Client: The target is a DUF2849 domain-containing protein from Alphaproteobacteria: MKTITANRLVDGDVVWLGHNGEWVEFVEAAWILNTDEDMTSALDFAKAGEDKQYVLGTYAIDLELKDGHLQPKSLKERIRAQGPTTRLDLGKQAERHLRSA

The starting minibinder is: SKDKIEKVKKLFAKEGIYDGLDLIVDAPEDEKEETARLIREFVEEQIENFKKMIKIAKDEGNEERIKSNKKKKKTAEKSLKVYKKAEEILKQ

Folding the sequences together gives this model.
């Protein structure tokens, strides 16, 4: 299972490519690229996002299901997905905490 | 060790920074040092991204985005010092 990640230019936040070519703020909403056709389409969306300066540094990552939850397979990408951010009190980790409460 | 984790918790509380602490605390003992290193590296990468974003904003003449990105970069630089200290504590 794969998806595309990048940094959003307007605020530097970590984002992932969603199903309709949109960029989502949580990896749980990422488009799961299962086929070569999916990957080809996703790379086209990633290039378009870079070309119009919406995102910086697009690349593919591996995903896994752990306890029914979609997450990056590597520790580096899990850290990137959960924080920290440039907003030390409002990172993705803080948002998840608020939702669980 | 648990003594190291308590020092890290006190460091974060002293600095008023809570982002990233749970990642270190919840990591397996044999991954805590690597987790702290990867957090430091991620923040370093974010600082480099803000430098690039400042350059883009300057090229566009966007004064608001220059100011905003500079503030974000300074905040990240402040937090980087804390994450470096946390990594050093865990290496001991």
């Amino acid at each position: 299972m794969k998806t595309i990640t990048a940094n959003r230019l307007v605020d530097g936040d970590v984002v992932w490519l969603g199903h309709n070519g949109e960029w989502v703020e949580f990896v749980e909403a990422a488009w799961i690229l299962n086929t070569d056709e999916d990957m080809t389409s996703a790379l086209d969306f990633a290039k378009a996002g870079e070309d119009k300066q919406y995102v910086l540094g697009t690349y593919a990552i591996d995903l896994e299901l752990k306890d029914g939850h979609l997450q990056p397979k590597s520790l580096k990408e899990r850290i990137r997905a959960q924080g920290p951010t440039t907003r030390l009190d409002l990172g993705k980790q803080a948002e998840r905490h608020l939702r669980s409460a | 060790s648990k003594d190291k984790i308590e020092k890290v918790k006190k460091l974060f509380a002293k600095e008023g920074i809570y982002d990233g602490l749970d990642l270190i605390v919840d990591a397996p003992e044999d991954e805590k040092e690597e987790t702290a290193r990867l957090i430091r590296e991620f923040v370093e990468e974010q600082i480099e991204n803000f430098k690039k974003m400042i350059k883009i904003a300057k090229d566009e003449g966007n004064e608001e985005r220059i100011k905003s990105n500079k503030k974000k970069k300074k905040t990240a630089e402040k937090s980087l010092k804390v994450y470096k200290k946390a990594e050093e504590i865990l290496k001991q």

Consultant: The structures and binding changes here are all computed, and none is confirmed by measurement.

Client: The first step takes binder glutamate 34 to lysine and glutamate 45 to tyrosine. Is that bad news for binding?

Consultant: Yes, predicted binding suffers badly. Binder Glu45 forms a salt bridge with target Lys76, whereas Tyr45 only grazes target Asn7 and Arg80. Binder Lys34 also loses the glutamate's contact with target Leu75. Removing two negative charges near a basic target helix is a plausible cause, though the edits aren't separated. The start remains the working design.

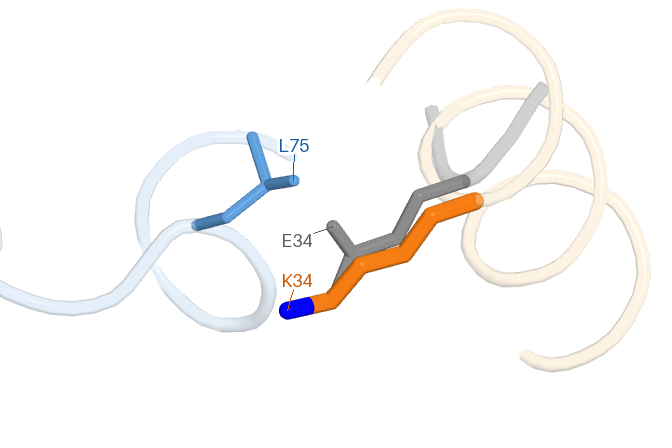
Binder glutamate 34 to lysine beside target Leu75, with the old side chain gray, the new one orange and the target blue. Only one of the repeated predictions is pictured each time, with dashes for its possible hydrogen bonds; the discussion ignores those that don't recur across predictions.

Client: What is the net effect of taking binder glutamine 46 to histidine?

Consultant: A predicted net loss, so the edit is dropped. Binder Gln46 hydrogen-bonds to target Asn7 and the backbone of Gly12, while histidine just rests against Gly12. Its ring may fit this polar spot less well than a longer, flexible side chain.

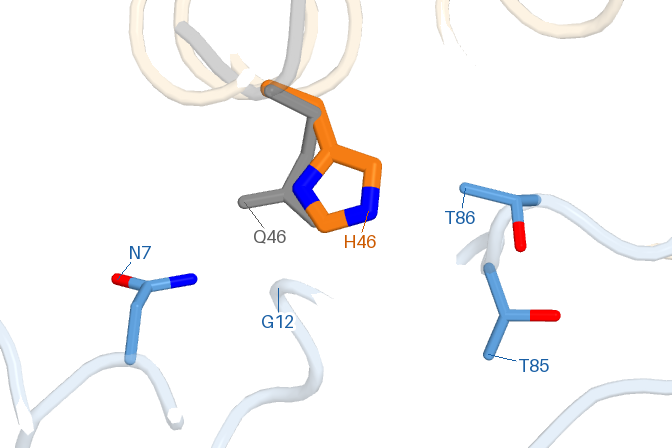
Binder glutamine 46 to histidine, with target Asn7 and Gly12.

Client: How does the binder fare with glutamate 34 to alanine and leucine 38 to isoleucine?

Consultant: It is predicted to fare worse, so neither stays. Binder Ala34 loses target Leu75, while Ile38 still meets target Leu75, Lys76 and Ile79. The binder also shifts, gaining some contacts but losing others, including its Asp19 hydrogen bond to the backbone of target Thr85. Either edit could be responsible.

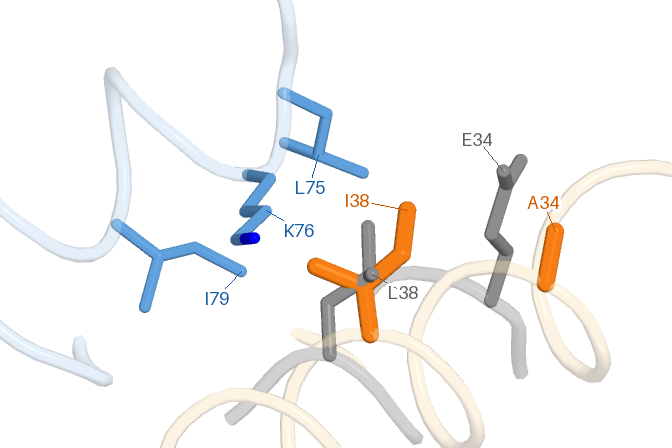
Binder leucine 38 to isoleucine and glutamate 34 to alanine, with target Leu75, Lys76 and Ile79.

Client: Rank binder leucine 23 to tyrosine plus glutamate 31 to leucine against the working design.

Consultant: The working design is predicted to bind far more strongly, and it stays. Binder Leu23 lies against target Ile79 and Gln82; tyrosine trades Gln82 for Leu75. Meanwhile, binder positions 31 and 34 lose touch with that leucine, though 31 only brushes it to begin with. The bulky ring may disturb this patch, but its effect isn't isolated.

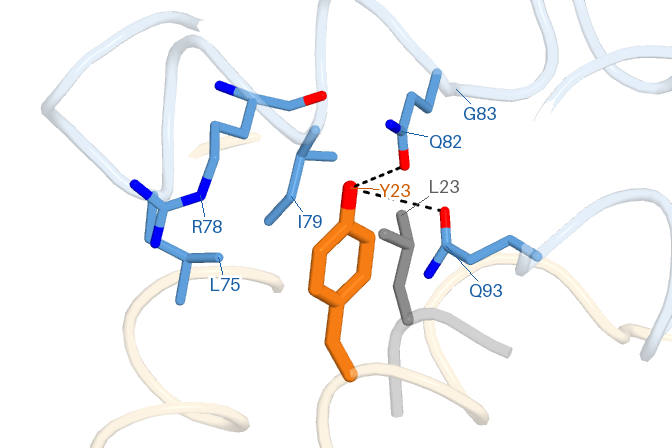
Binder leucine 23 to tyrosine, with target Leu75, Ile79 and Gln82.

Client: For binder methionine 53 to tyrosine, which way does binding move?

Consultant: Downward in the prediction, so methionine stays. It touches target Leu9, Asp11 and Gly12, and tyrosine exchanges Asp11 for Leu56. Binder Leu38 also loses target Lys76. A large, rigid ring may be awkward against this target loop.

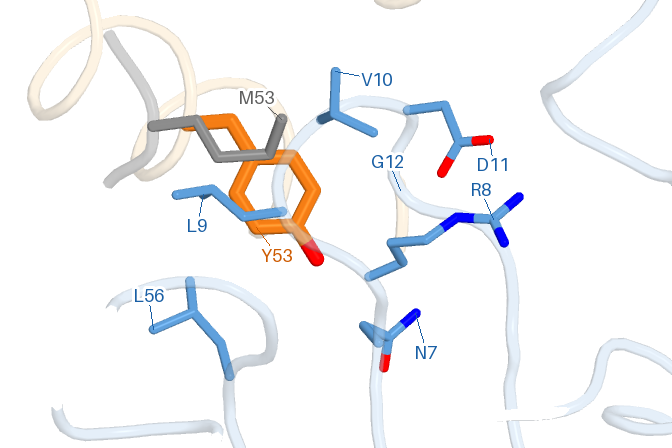
Binder methionine 53 to tyrosine, with target Leu9, Asp11, Gly12 and Leu56.

Client: What about binder methionine 53 to isoleucine? Worth it?

Consultant: Probably, yes. A gain is predicted, and Ile53 enters the working design. It nestles against target Leu9 and Leu56, leaving Asp11 and Gly12. Binder Asn49 now hydrogen-bonds to target Asn7, binder Arg65 meets target Val10, and binder Asn69 hydrogen-bonds to that valine's backbone. Tyrosine reaches Leu56 too, so the likelier advantage is a compact hydrophobic shape that lets its neighbours settle.

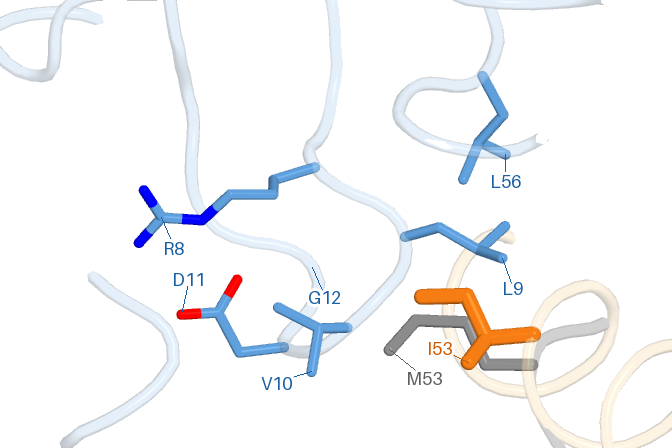
Binder methionine 53 to isoleucine, with target Leu9, Val10 and Leu56.

Client: Is binder phenylalanine 42 to serine with glutamine 46 to serine bad news?

Consultant: Yes, modelled binding falls sharply, and both are discarded. Binder Phe42 covers target Val14, Arg80 and Pro84, whereas serine only skims that area. Binder Ser46 loses the hydrogen bonds to target Asn7 and Gly12. Both serines are probably too short, though their shares of the loss are unknown.

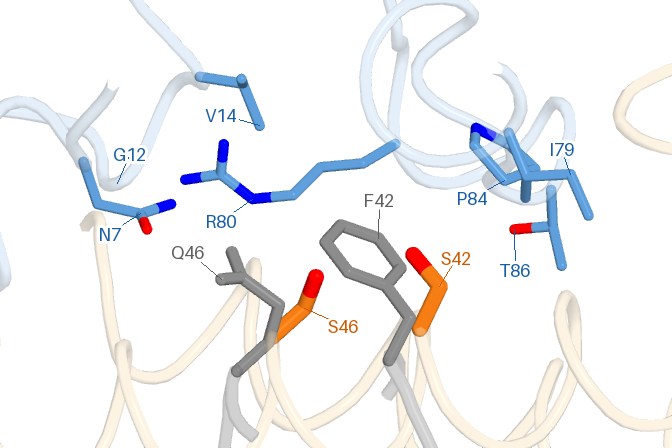
Binder phenylalanine 42 and glutamine 46 to serine, with target Asn7, Gly12, Val14, Arg80 and Pro84.

Client: What is the net effect of binder aspartate 19 to asparagine with glutamine 46 to arginine?

Consultant: Essentially none is predicted, so the working design stands. Binder Asn19 keeps target Pro84, adds Leu88, and moves its hydrogen bond from the backbone of Thr85 to that of Arg87. Binder Arg46 leaves target Asn7 and Gly12 to bond with the Thr85 backbone, and binder Phe50 loses target Thr86. Gains and losses may cancel.

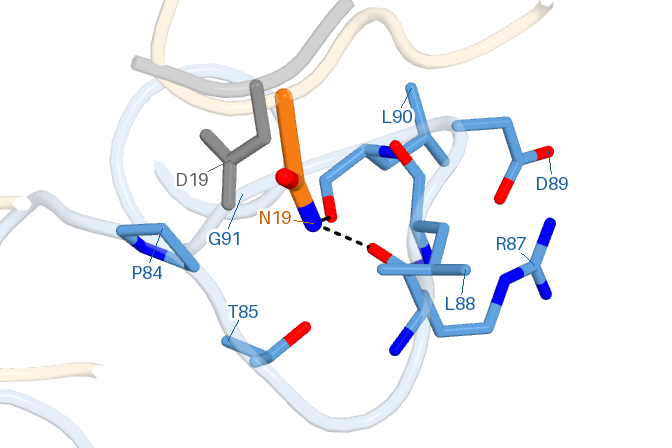
Binder aspartate 19 to asparagine, with target Pro84, Thr85, Arg87 and Leu88.

Client: How does binder aspartate 19 to asparagine fare alongside phenylalanine 50 to threonine?

Consultant: Worse, by prediction, so neither is kept. Binder Asn19 touches target Pro84 and Leu88, now bonding to the Leu88 backbone. Binder Thr50 hardly reaches target Thr86, where the phenylalanine rests, and binder Lys72 loses target Asp11. Lost bulk may matter, but the previous step loses the Thr86 contact without net cost, so the cause is uncertain.

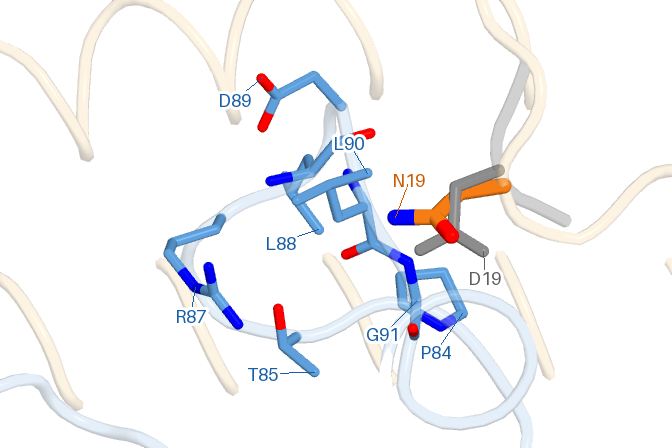
Binder aspartate 19 to asparagine, with target Pro84, Thr85 and Leu88.

Client: Which ranks higher, the working design or the binder with leucine 23 to threonine and isoleucine 53 to glutamate?

Consultant: The working design, by a wide predicted margin, so it stays. Binder Glu53 keeps target Leu9 but loses Leu56, and binder Asn49 loses its bond to target Asn7. Binder Thr23 replaces packing against target Gln82 with hydrogen bonds to Gln82 and Gln93. Putting a charge beside two leucines may cost more than those bonds return, although either edit could hurt.

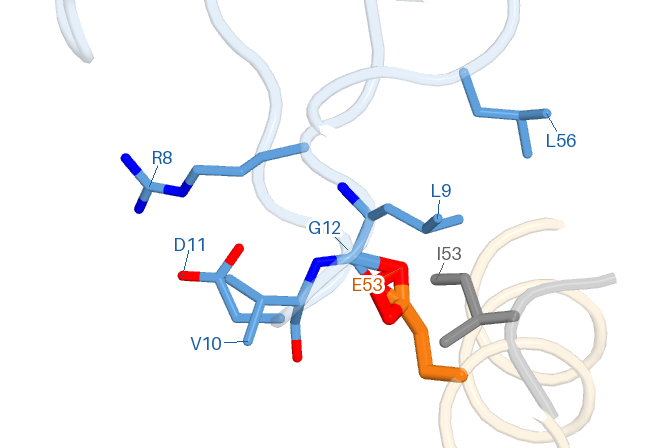
Binder isoleucine 53 to glutamate, with target Leu9 and Leu56.

Client: Which direction does binding take with binder glycine 20 to histidine and leucine 23 to methionine?

Consultant: Upward in the prediction, and both join the working design. Binder Gly20 has no lasting contact, but histidine lies against target Ile79 and Gln82 and hydrogen-bonds to the Ile79 backbone. Binder Met23 reaches target Arg78 and Ile79 as well as Gln82, the leucine's only partner. Fuller coverage of this helix end seems to outweigh a few contacts lost elsewhere, with credit going to the pair.

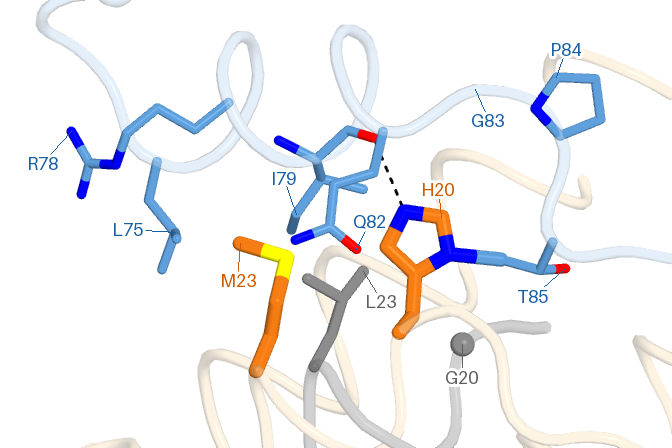
Binder glycine 20 to histidine and leucine 23 to methionine, with target Arg78, Ile79 and Gln82.

Client: Is binder isoleucine 39 to arginine worth it?

Consultant: Probably not; binding is predicted to fall steeply, so isoleucine stays. Arginine keeps target Ile79 and adds Pro84, and other contacts appear too, so the contacts don't explain the loss. Burying a charge against nonpolar residues is one possible cost.

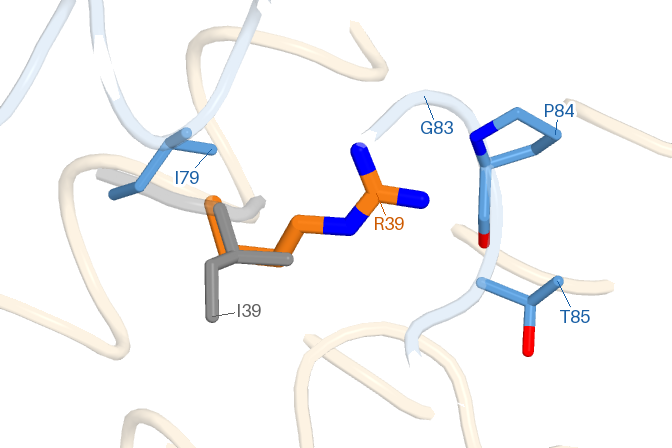
Binder isoleucine 39 to arginine, with target Ile79 and Pro84.

Client: Frankly, is binder leucine 38 to arginine bad news?

Consultant: Yes, expected binding suffers, and leucine is retained. Both side chains touch target Leu75, so the contacts give no reason. Perhaps a positive charge sits poorly against that leucine on an already basic helix.

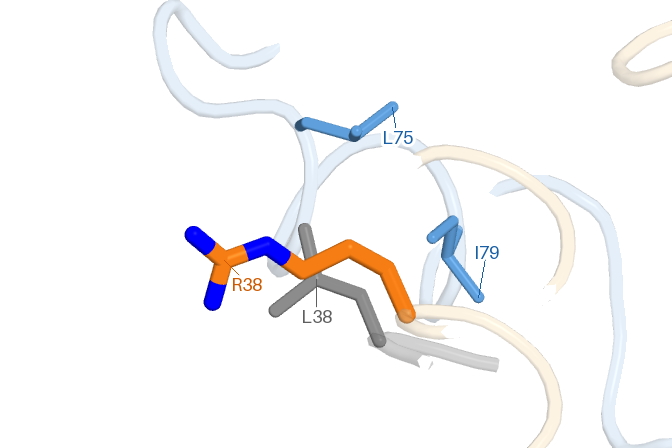
Binder leucine 38 to arginine, with target Leu75 and Ile79.

Client: What is the net effect of returning binder isoleucine 53 to methionine?

Consultant: A computed net loss, so Ile53 stays. Methionine gives up target Leu56 for Asp11 and Gly12, while binder Arg65 and Asn69 both lose target Val10. This mirrors the earlier step and supports the idea that isoleucine helps the neighbouring binder helix engage.

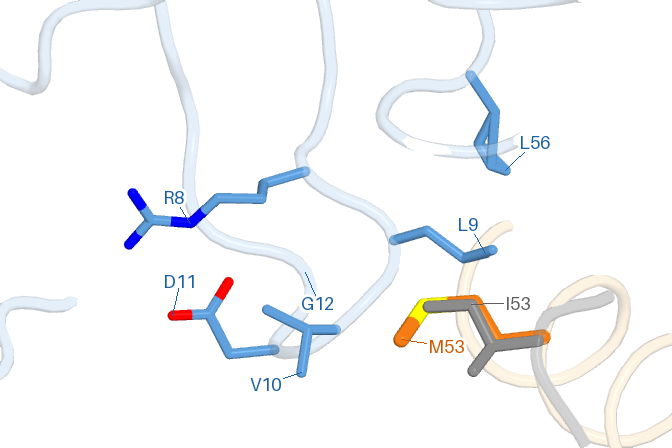
Binder isoleucine 53 to methionine, with target Val10, Asp11, Gly12 and Leu56.

Client: How does the binder fare with glutamate 60 to asparagine and lysine 72 to arginine?

Consultant: It is predicted to fare better, and both enter the working design. Binder Asn60 hydrogen-bonds to target Gln53, which the glutamate only brushes. Binder Arg72 sits against target Asp11 as the lysine does, keeping a positive charge near that acid. The new bond is the visible difference, but neither edit is tested alone.

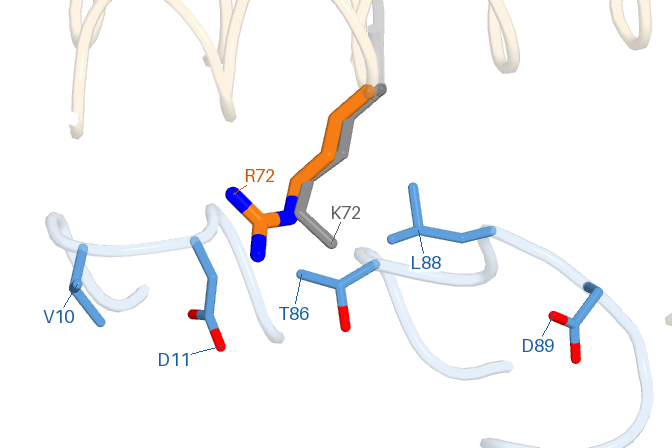
Binder lysine 72 to arginine, with target Asp11 and Thr86.

Client: Rank binder glutamine 46 to arginine plus arginine 72 to tyrosine against the working design.

Consultant: They look equivalent in the prediction, so neither edit is adopted. Binder Arg46 trades the bonds to target Asn7 and Gly12 for contact with Pro84. Binder Tyr72 keeps target Asp11 and adds Thr86. Binder His20 gains a bond to the target Gly83 backbone, while binder Phe42 loses target Val14. The loss of glutamine's bonds can apparently be offset.

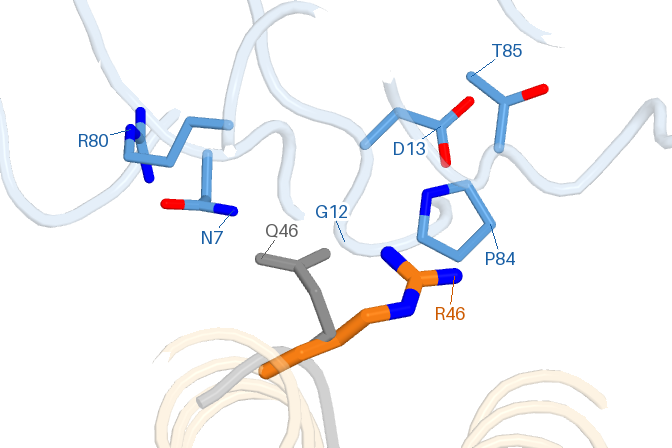
Binder glutamine 46 to arginine, with target Asn7, Gly12 and Pro84.

Client: Which design is best overall?

Consultant: The one carrying binder His20, Met23, Ile53, Asn60 and Arg72. It is predicted to bind far better than the start, with a confidently modelled interface. Its sequence is: SKDKIEKVKKLFAKEGIYDHLDMIVDAPEDEKEETARLIREFVEEQIENFKKIIKIAKDNGNEERIKSNKKRKKTAEKSLKVYKKAEEILKQ

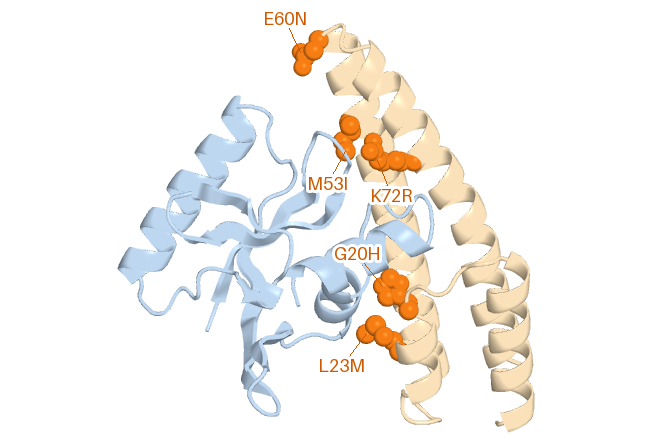
The whole final complex, with the target pale blue, the binder pale orange and side chains that differ from the start as orange spheres.

Client: So what does this target want from a binder?

Consultant: The predictions favor two well-fitted hydrophobic patches. Around target Leu75 and Ile79, they favor nonpolar binder Leu38 and Ile39 and the large ring of Phe42, with the His20 and Met23 pair covering the helix end. At target Leu9 and Leu56, they favor compact, branched isoleucine at binder position 53 over methionine or tyrosine.

Polar partners complete the favored interface: binder Glu45 opposite target Lys76, binder Gln46 and Asn49 at target Asn7, and binder Asn69 at the target Val10 backbone. Binder Asn60 and Arg72, favored as a pair, meet target Gln53 and Asp11.

On the binder, the predictions argue against arginine at 38 or 39 and histidine at 46. Paired edits also warn, less specifically, against shrinking 42 and 46, removing the acids at 34 and 45, or placing a charge at 53. Extra contacts alone don't ensure better predicted binding; the side chain's shape and charge need to suit the patch it meets.